Minibinder substitutions against a Claviceps DUF985 domain-containing protein

Target sequence: MATTSTAKDVIAALNLKPHPEKGFFAETFRDPEPSSEGRAPSTYIYYLLEGEAGLSHWHRVLDAVEVWHYYAGAPLRLSLSWNDGKPVRDVLLGPDVCNGQRPQVIVERGEWQHAQSLGDWTLVGCSVAPGFDFKNFEMAKPGWEPNGAGDRK

Starting binder: SKLERLLYMIEEFLEDLKELLKGKDPVFMKEYDKLYKQYEELKKEGDEEIQIYIRFTYIFYRFLQKVEKDDKELGKKAEKLFAEFVKEYKKSQ

Backbone model:
């Protein structure tokens, strides 16, 4: 019988820090070759979300593409919206590519997102290019939902 | 105001952090100066309280990562100070 790691085990092993909203994270890579504007070309983090944490708040990265990469744990529902009245698009981030899951999901510049782990925990990587800059990160207030959120796919 | 309270709490944390770094390798005070400069820039932007809290957390963790790489015990102490700040901030909400 395989021994299953807990969220606490993973957090300790990867030295993840509490995210200011929900979950745990650590930046693992920041490309040292700056662009003409002094911004790193790309950055990566580990991100862990527990199912009991519930839905993260809606947020977006205004000027960079973000890619979510499944690493371990339960599948995760990633919800995407342009806040334009169209239905929220849900994607299952996970390893079971033959049954509607995708281990890699692209979030476009300025696209709103939030996530829910569908089990005890999910570990992902998030890459951002151009590299993450907190000045271009926008967190919605608790309870805010994009226009069209009631029409989830 | 909530913003003024947050800024006061951040500045108290930064003073405690500075005191923790005294007498350690000078490289850590150089990183502290960078952290403090980033905080001053954040303060000038005039953002809402929650955005300042989120962004300060990010810039502190960048600092912490550099400290932990070179001195794990100092990193644990800095992280503990920050955890106390977060706890007090959340109580004030």
């Amino acid at each position: 019988m395989a021994t299953t790691s807990t969220a606490k085990d993973v957090i300790a092993a990867l030295n993840l820090k509490p995210h200011p909203e929900k979950g745990f994270f650590a930046e693992t890579f920041r490309d040292p070759e700056p662009s003409s504007e002094g911004r790193a070309p790309s950055t990566y983090i580990y991100y862990l979300l527990e199912g009991e944490a519930g839905l993260s708040h809606w947020h977006r990265v205004l000027d960079a593409v973000e890619v979510w990469h499944y690493y371990a744990g339960a599948p995760l529902r990633l919800s995407l919206s342009w806040n334009d009245g169209k239905p929220v698009r849900d994607v299952l981030l996970g390893p079971d590519v033959c049954n509607g899951q995708r281990p890699q999901v692209i979030v476009e510049r300025g696209e709103w997102q939030h996530a829910q782990s569908l089990g005890d925990w999910t570990l992902v990587g998030c890459s951002v290019a151009p590299g993450f800059d907190f000045k271009n990160f926008e967190m919605a207030k608790p309870g805010w939902e994009p226009n069209g959120a009631g029409d989830r796919k | 105001s909530k913003l003024e309270r947050l800024l006061y709490m951040i500045e108290e944390f930064l003073e405690d952090l500075k005191e923790l770094l005294k007498g350690k390798d000078p490289v850590f005070m150089k990183e502290y100066d960078k952290l403090y400069k980033q905080y001053e820039e954040l303060k000038k932007e005039g953002d809402e309280e929650i955005q300042i809290y989120i962004r300060f957390t990010y810039i502190f963790y960048r600092f912490l990562q550099k400290v932990e790489k070179d001195d794990k015990e100092l990193g644990k102490k800095a992280e503990k100070l920050f955890a106390e700040f977060v706890k007090e901030y959340k109580k004030s909400q």

All structures and binding effects here are computed, and none of these binders has been made or assayed.

1. The binder takes E to D at position 41, E to W at 45, Q to I at 51 and Y to F at 53. Originally, E41 grazes target K135, E45 salt-bridges it, Q51 hydrogen-bonds to the target's M139 backbone, and Y53 rests against target P20. Compared with the reference, initially the starting binder, predicted binding is far worse. D41 and I51 make no lasting contact, while W45 and F53 only graze their partners. Lost polar anchors may be responsible.

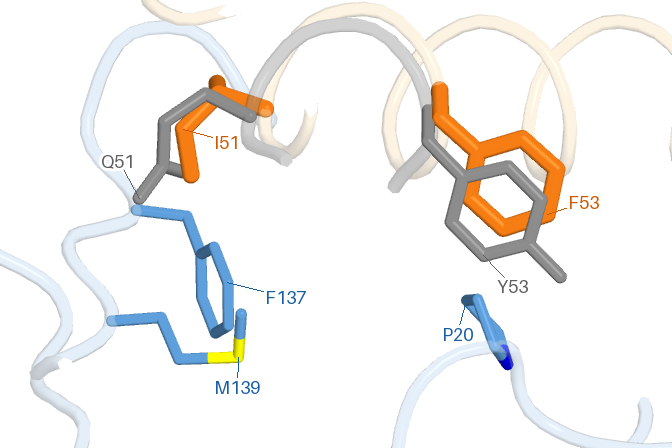
Q to I at 51 and Y to F at 53 near target P20, F137 and M139, with old side chains gray, new ones orange and target residues blue. Throughout, dashed lines are the polar contacts of just the one model drawn; the text follows the consensus of the predictions, so the two can differ.

2. This candidate carries I to V at position 59 and E to A at 68. I59 touches target F134; E68 hydrogen-bonds to target N15 and salt-bridges target K17. The predicted outcome for engagement is a loss. V59 still reaches F134, but A68 holds neither partner, which may outweigh small gains elsewhere.

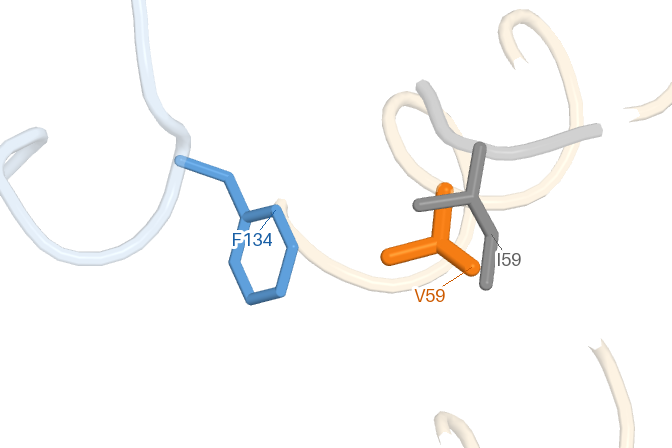
I to V at 59 beside target F134.

3. Q to M at position 51 and E to D at 68 replace the residues bonded to the target's M139 backbone and to its N15 and K17. Together they are predicted to impair binding severely. No reliable binding arrangement emerges, so contacts cannot explain the result.

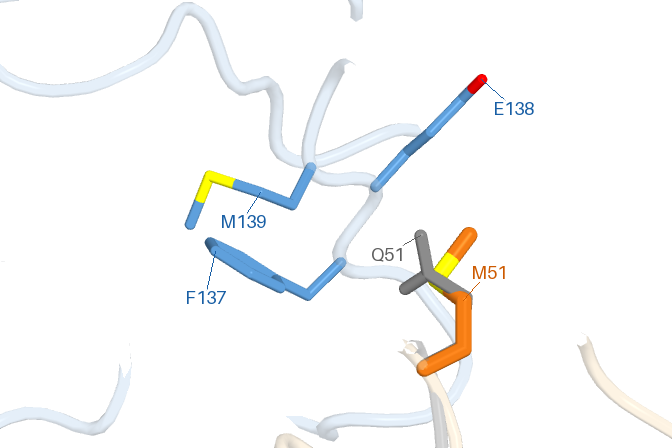
Q to M at 51, overlaid on the reference pose, near target F137, E138 and M139.

4. The substitutions are M to L at position 9, which has no stable target contact, and R to K at 55. R55 leans on target F134 and hydrogen-bonds to the target backbone at F134 and F137. Direction of predicted binding: essentially unchanged, so the reference stays. K55 keeps the packing without the hydrogen bonds, suggesting that those bonds are dispensable.

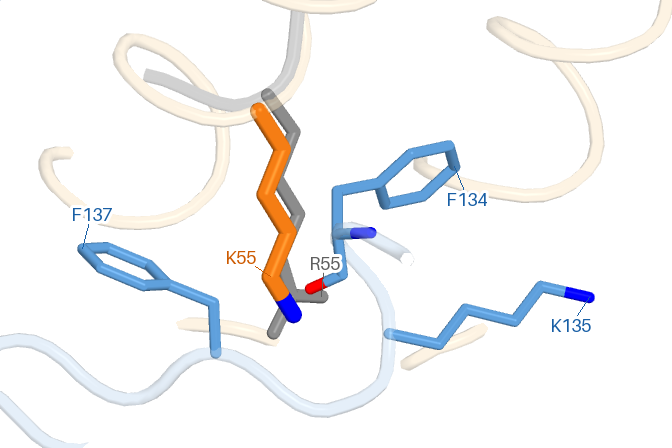
R to K at 55 near target F134, K135 and F137.

5. This candidate combines E to S at position 45, R to Y at 55, I to V at 59 and E to L at 68. On the target, the outgoing glutamates engage K135, N15 and K17, and the other two engage F134, with arginine also reaching F137. Against the reference, modelled binding is much worse. The binder cannot be placed confidently, leaving the cause unresolved.

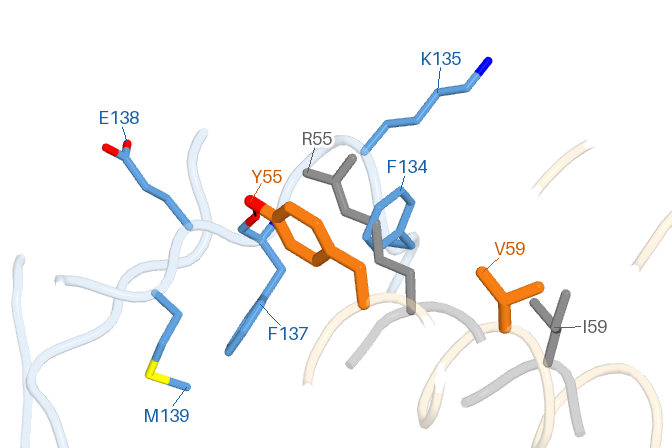
R to Y at 55 and I to V at 59 near target F134, K135 and F137 to M139.

6. The binder takes R to E at position 62 and Q to E at 65. R62 lies against target R30 despite their like charges, and Q65 hydrogen-bonds to the target's E27 backbone. The computed outcome is a large loss. E62 merely brushes target F134, forming no salt bridge with R30, and E65 disengages. Glutamate lacks glutamine's hydrogen-bond donor and may also be repelled by E27.

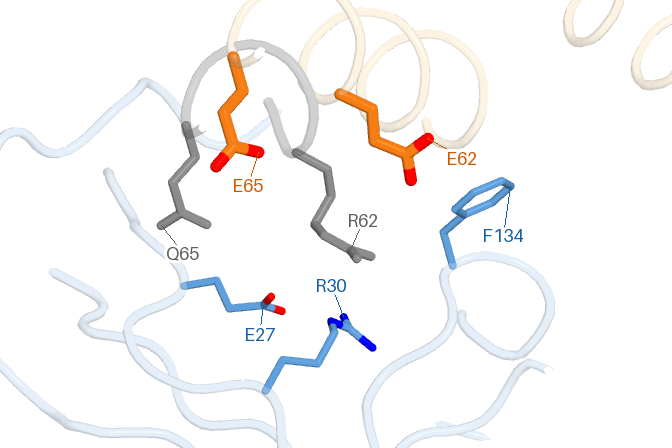
R to E at 62 and Q to E at 65 near target E27, R30 and F134.

7. The substitutions are L to K at position 42, E to D at 48, Y to D at 53 and R to E at 55. L42 and E48 skim target F134 and K141 respectively, Y53 meets target P20, and R55 holds target F134 and F137. Introduced together, they greatly weaken predicted binding. There is no dependable pose to interpret, though new charges beside a hydrophobic surface could be costly.

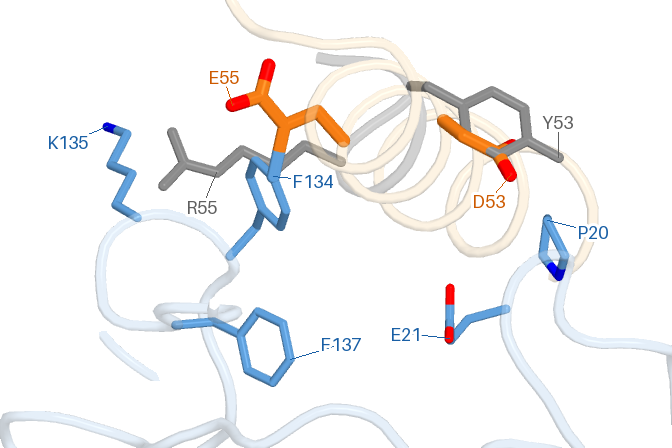
R to E at 55 and Y to D at 53 near target P20, E21, F134, K135 and F137.

8. This candidate has I to V at position 54 and Y to F at 58. I54 contacts target P20, F137 and M139; Y58 hydrogen-bonds to target H19 amid target F25, F132 and F134. Direction of predicted binding: upward, making this the reference. V54 keeps the same partners. F58 keeps the aromatic neighbours and also nestles against target H19, P20 and F137. Dropping the hydroxyl plausibly lets the ring settle into this hydrophobic pocket, although neither substitution is tested alone.

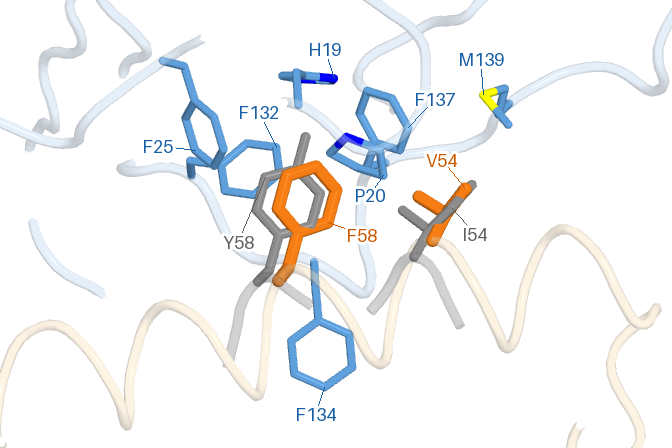
Y to F at 58 and I to V at 54 among target H19, P20, F25, F132, F134, F137 and M139.

9. Q to W at position 38 and F to Q at 58 replace a light contact with target F134 and the ring in the aromatic pocket. Relative to the new reference, computed binding is far worse. W38 lies against F134, but Q58 retains only target F132. A polar amide probably fills the pocket poorly.

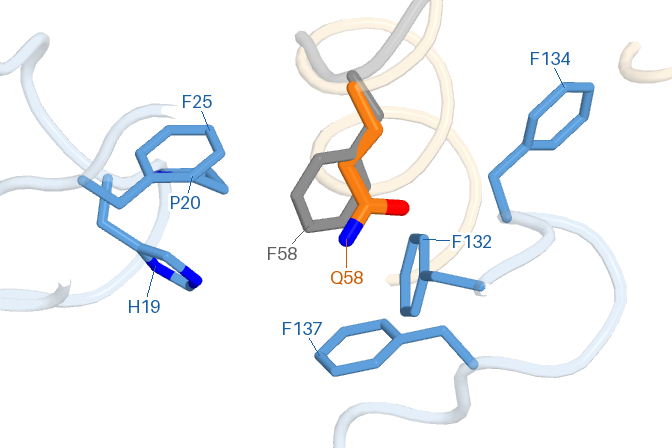
F to Q at 58 among target H19, P20, F25, F132, F134 and F137.

10. The binder takes Q to I at position 51 and E to D at 68. Q51 bonds to the target's M139 backbone, and E68 pairs with target K17. The expected effect on engagement is a steep loss. I51 touches M139 but has no side-chain hydrogen-bond donor, and D68 seems too short to reach K17. Either loss could contribute.

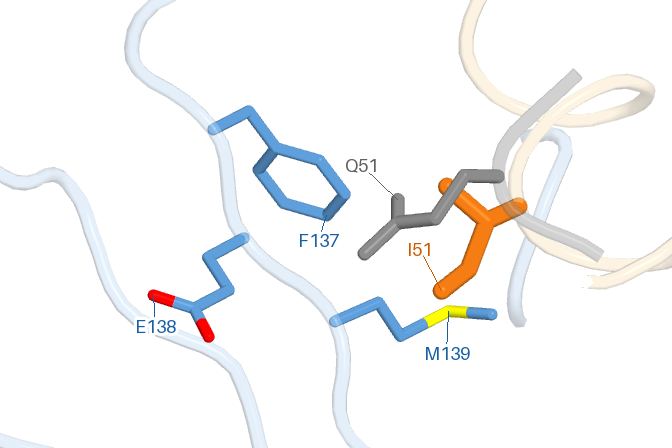
Q to I at 51 near target F137, E138 and M139.

11. T to V at position 57 and I to Y at 59 alter residues resting on target P20 and F134 respectively. In this binder, they sharply impair modelled binding. Both contacts persist, while binder R62 loses its packing against target R30. The bulky tyrosine might disturb that neighbour, but the contacts do not readily explain so large a drop.

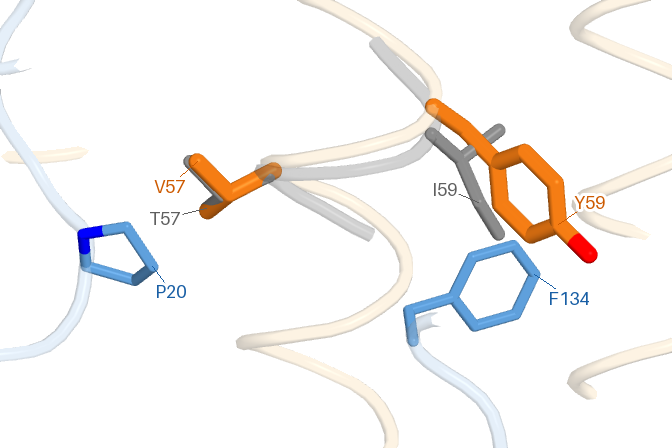
I to Y at 59 and T to V at 57 near target P20 and F134.

12. The substitutions are Q to N at position 38 and R to K at 55. Q38 grazes target F134; R55 sits against it and bonds to the target's F137 backbone. Direction of computed binding: upward, and both pass into the reference. N38 and K55 both press against F134. Since candidate 4 includes the same lysine with little effect, N38 may supply the gain, though the backgrounds differ.

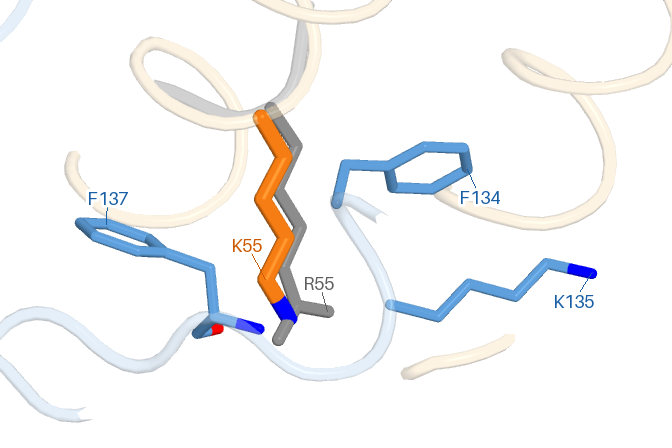
R to K at 55 beside target F134, K135 and F137.

13. This candidate carries R to Q at position 62 and E to G at 68, where the reference touches target R30 and salt-bridges target K17. Set against the reference, its predicted binding is worse. Q62 only skims target R30 and F132, and G68 loses the bridge. Any relief of charge repulsion seems insufficient to compensate, and glycine may also loosen the helix.

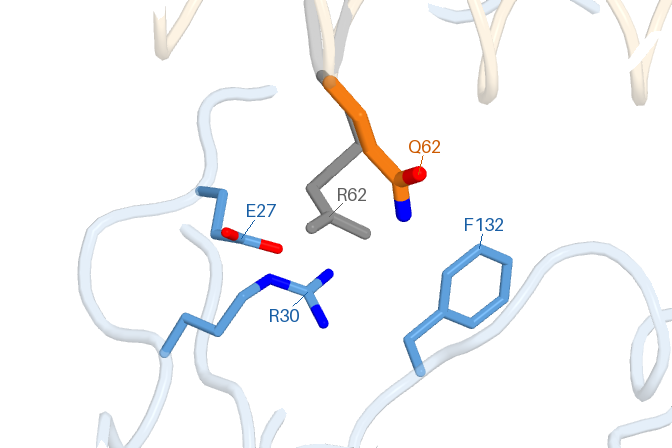
R to Q at 62 near target E27, R30 and F132.

14. The binder takes N to K at position 38 and F to Y at 58. N38 adjoins target F134, and F58 occupies the aromatic pocket. The modelled outcome is a large loss. K38 disengages, while Y58 regains its hydrogen bond to target H19 but gives up target P20 and F137. As in candidate 8, packing appears more valuable than that bond, though the lysine may share the blame.

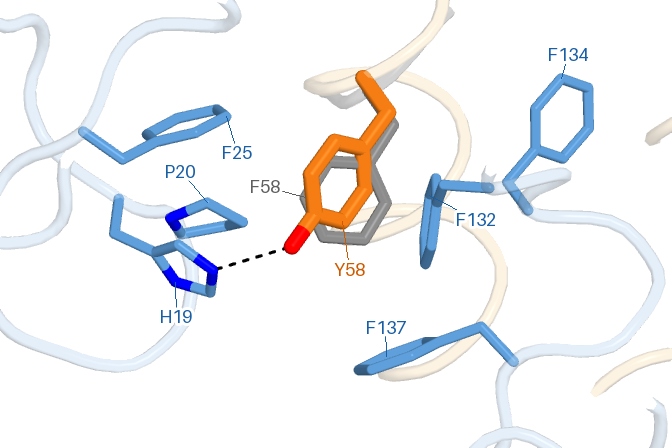
F to Y at 58 among target H19, P20, F25, F132, F134 and F137.

15. This candidate combines K to Q at position 24, I to R at 50, I to S at 52 and T to S at 57. K24 and I52 have no persistent target contact; I50 touches target M139, and T57 target P20. Together the substitutions improve predicted binding and enter the reference. R50 salt-bridges target E21, hydrogen-bonds to target H57 and the A140 backbone, and lies along target H57, M139 and P142. Binder S57 keeps P20, while Q24 and S52 stay uninvolved. Arginine's long chain and charged tip likely explain the gain, although no candidate isolates it.

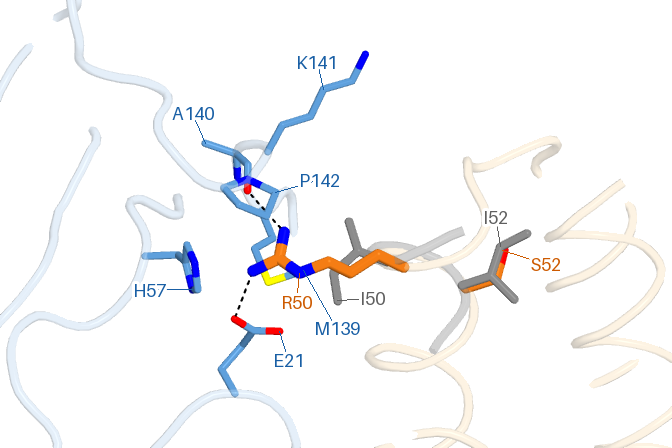
I to R at 50 and I to S at 52 with target E21, H57 and M139 to P142.

Candidate 15 is the best design overall, with predicted binding far better than the starting binder's and a confidently modelled interface. It also carries the substitutions of candidates 8 and 12.

Final binder: SKLERLLYMIEEFLEDLKELLKGQDPVFMKEYDKLYKNYEELKKEGDEERQSYVKFSFIFYRFLQKVEKDDKELGKKAEKLFAEFVKEYKKSQ

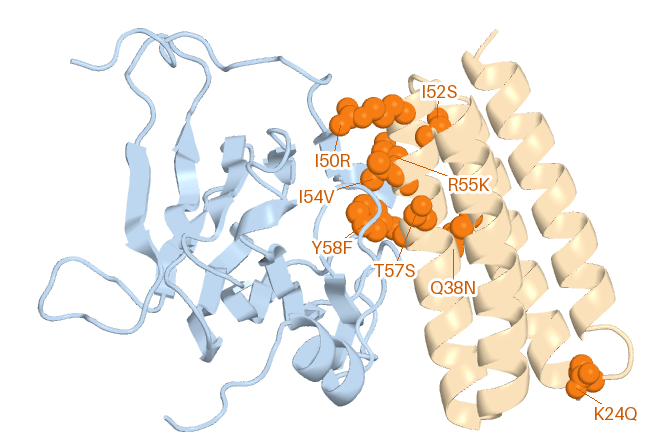
The final complex, with the target pale blue, the binder pale orange and side chains that differ from the start as orange spheres.

The predictions favor a hydrophobic centre on the binder's third helix. Phenylalanine at 58 fills the pocket lined by target F25, F132, F134 and F137, and a compact valine at 54 covers target P20 and M139. Binder N38, L42, K55 and I59 surround target F134.

Around that centre, they favor polar side chains with enough reach: arginine at 50 for target E21 and H57, glutamines at 51 and 65 for the target backbone, and glutamate at 68 for target N15 and K17. Binder Y61, L64 and E79 also meet K17 but are never varied.

The predictions disfavor candidates with a hydroxyl or amide at 58, a nonpolar residue at 51, a shorter or uncharged one at 68, valine or tyrosine at 59, or added acids at 53, 55, 62 and 65. They also favor keeping binder R62 despite its proximity to target R30. Because every candidate changes several residues, each single-position preference remains an inference.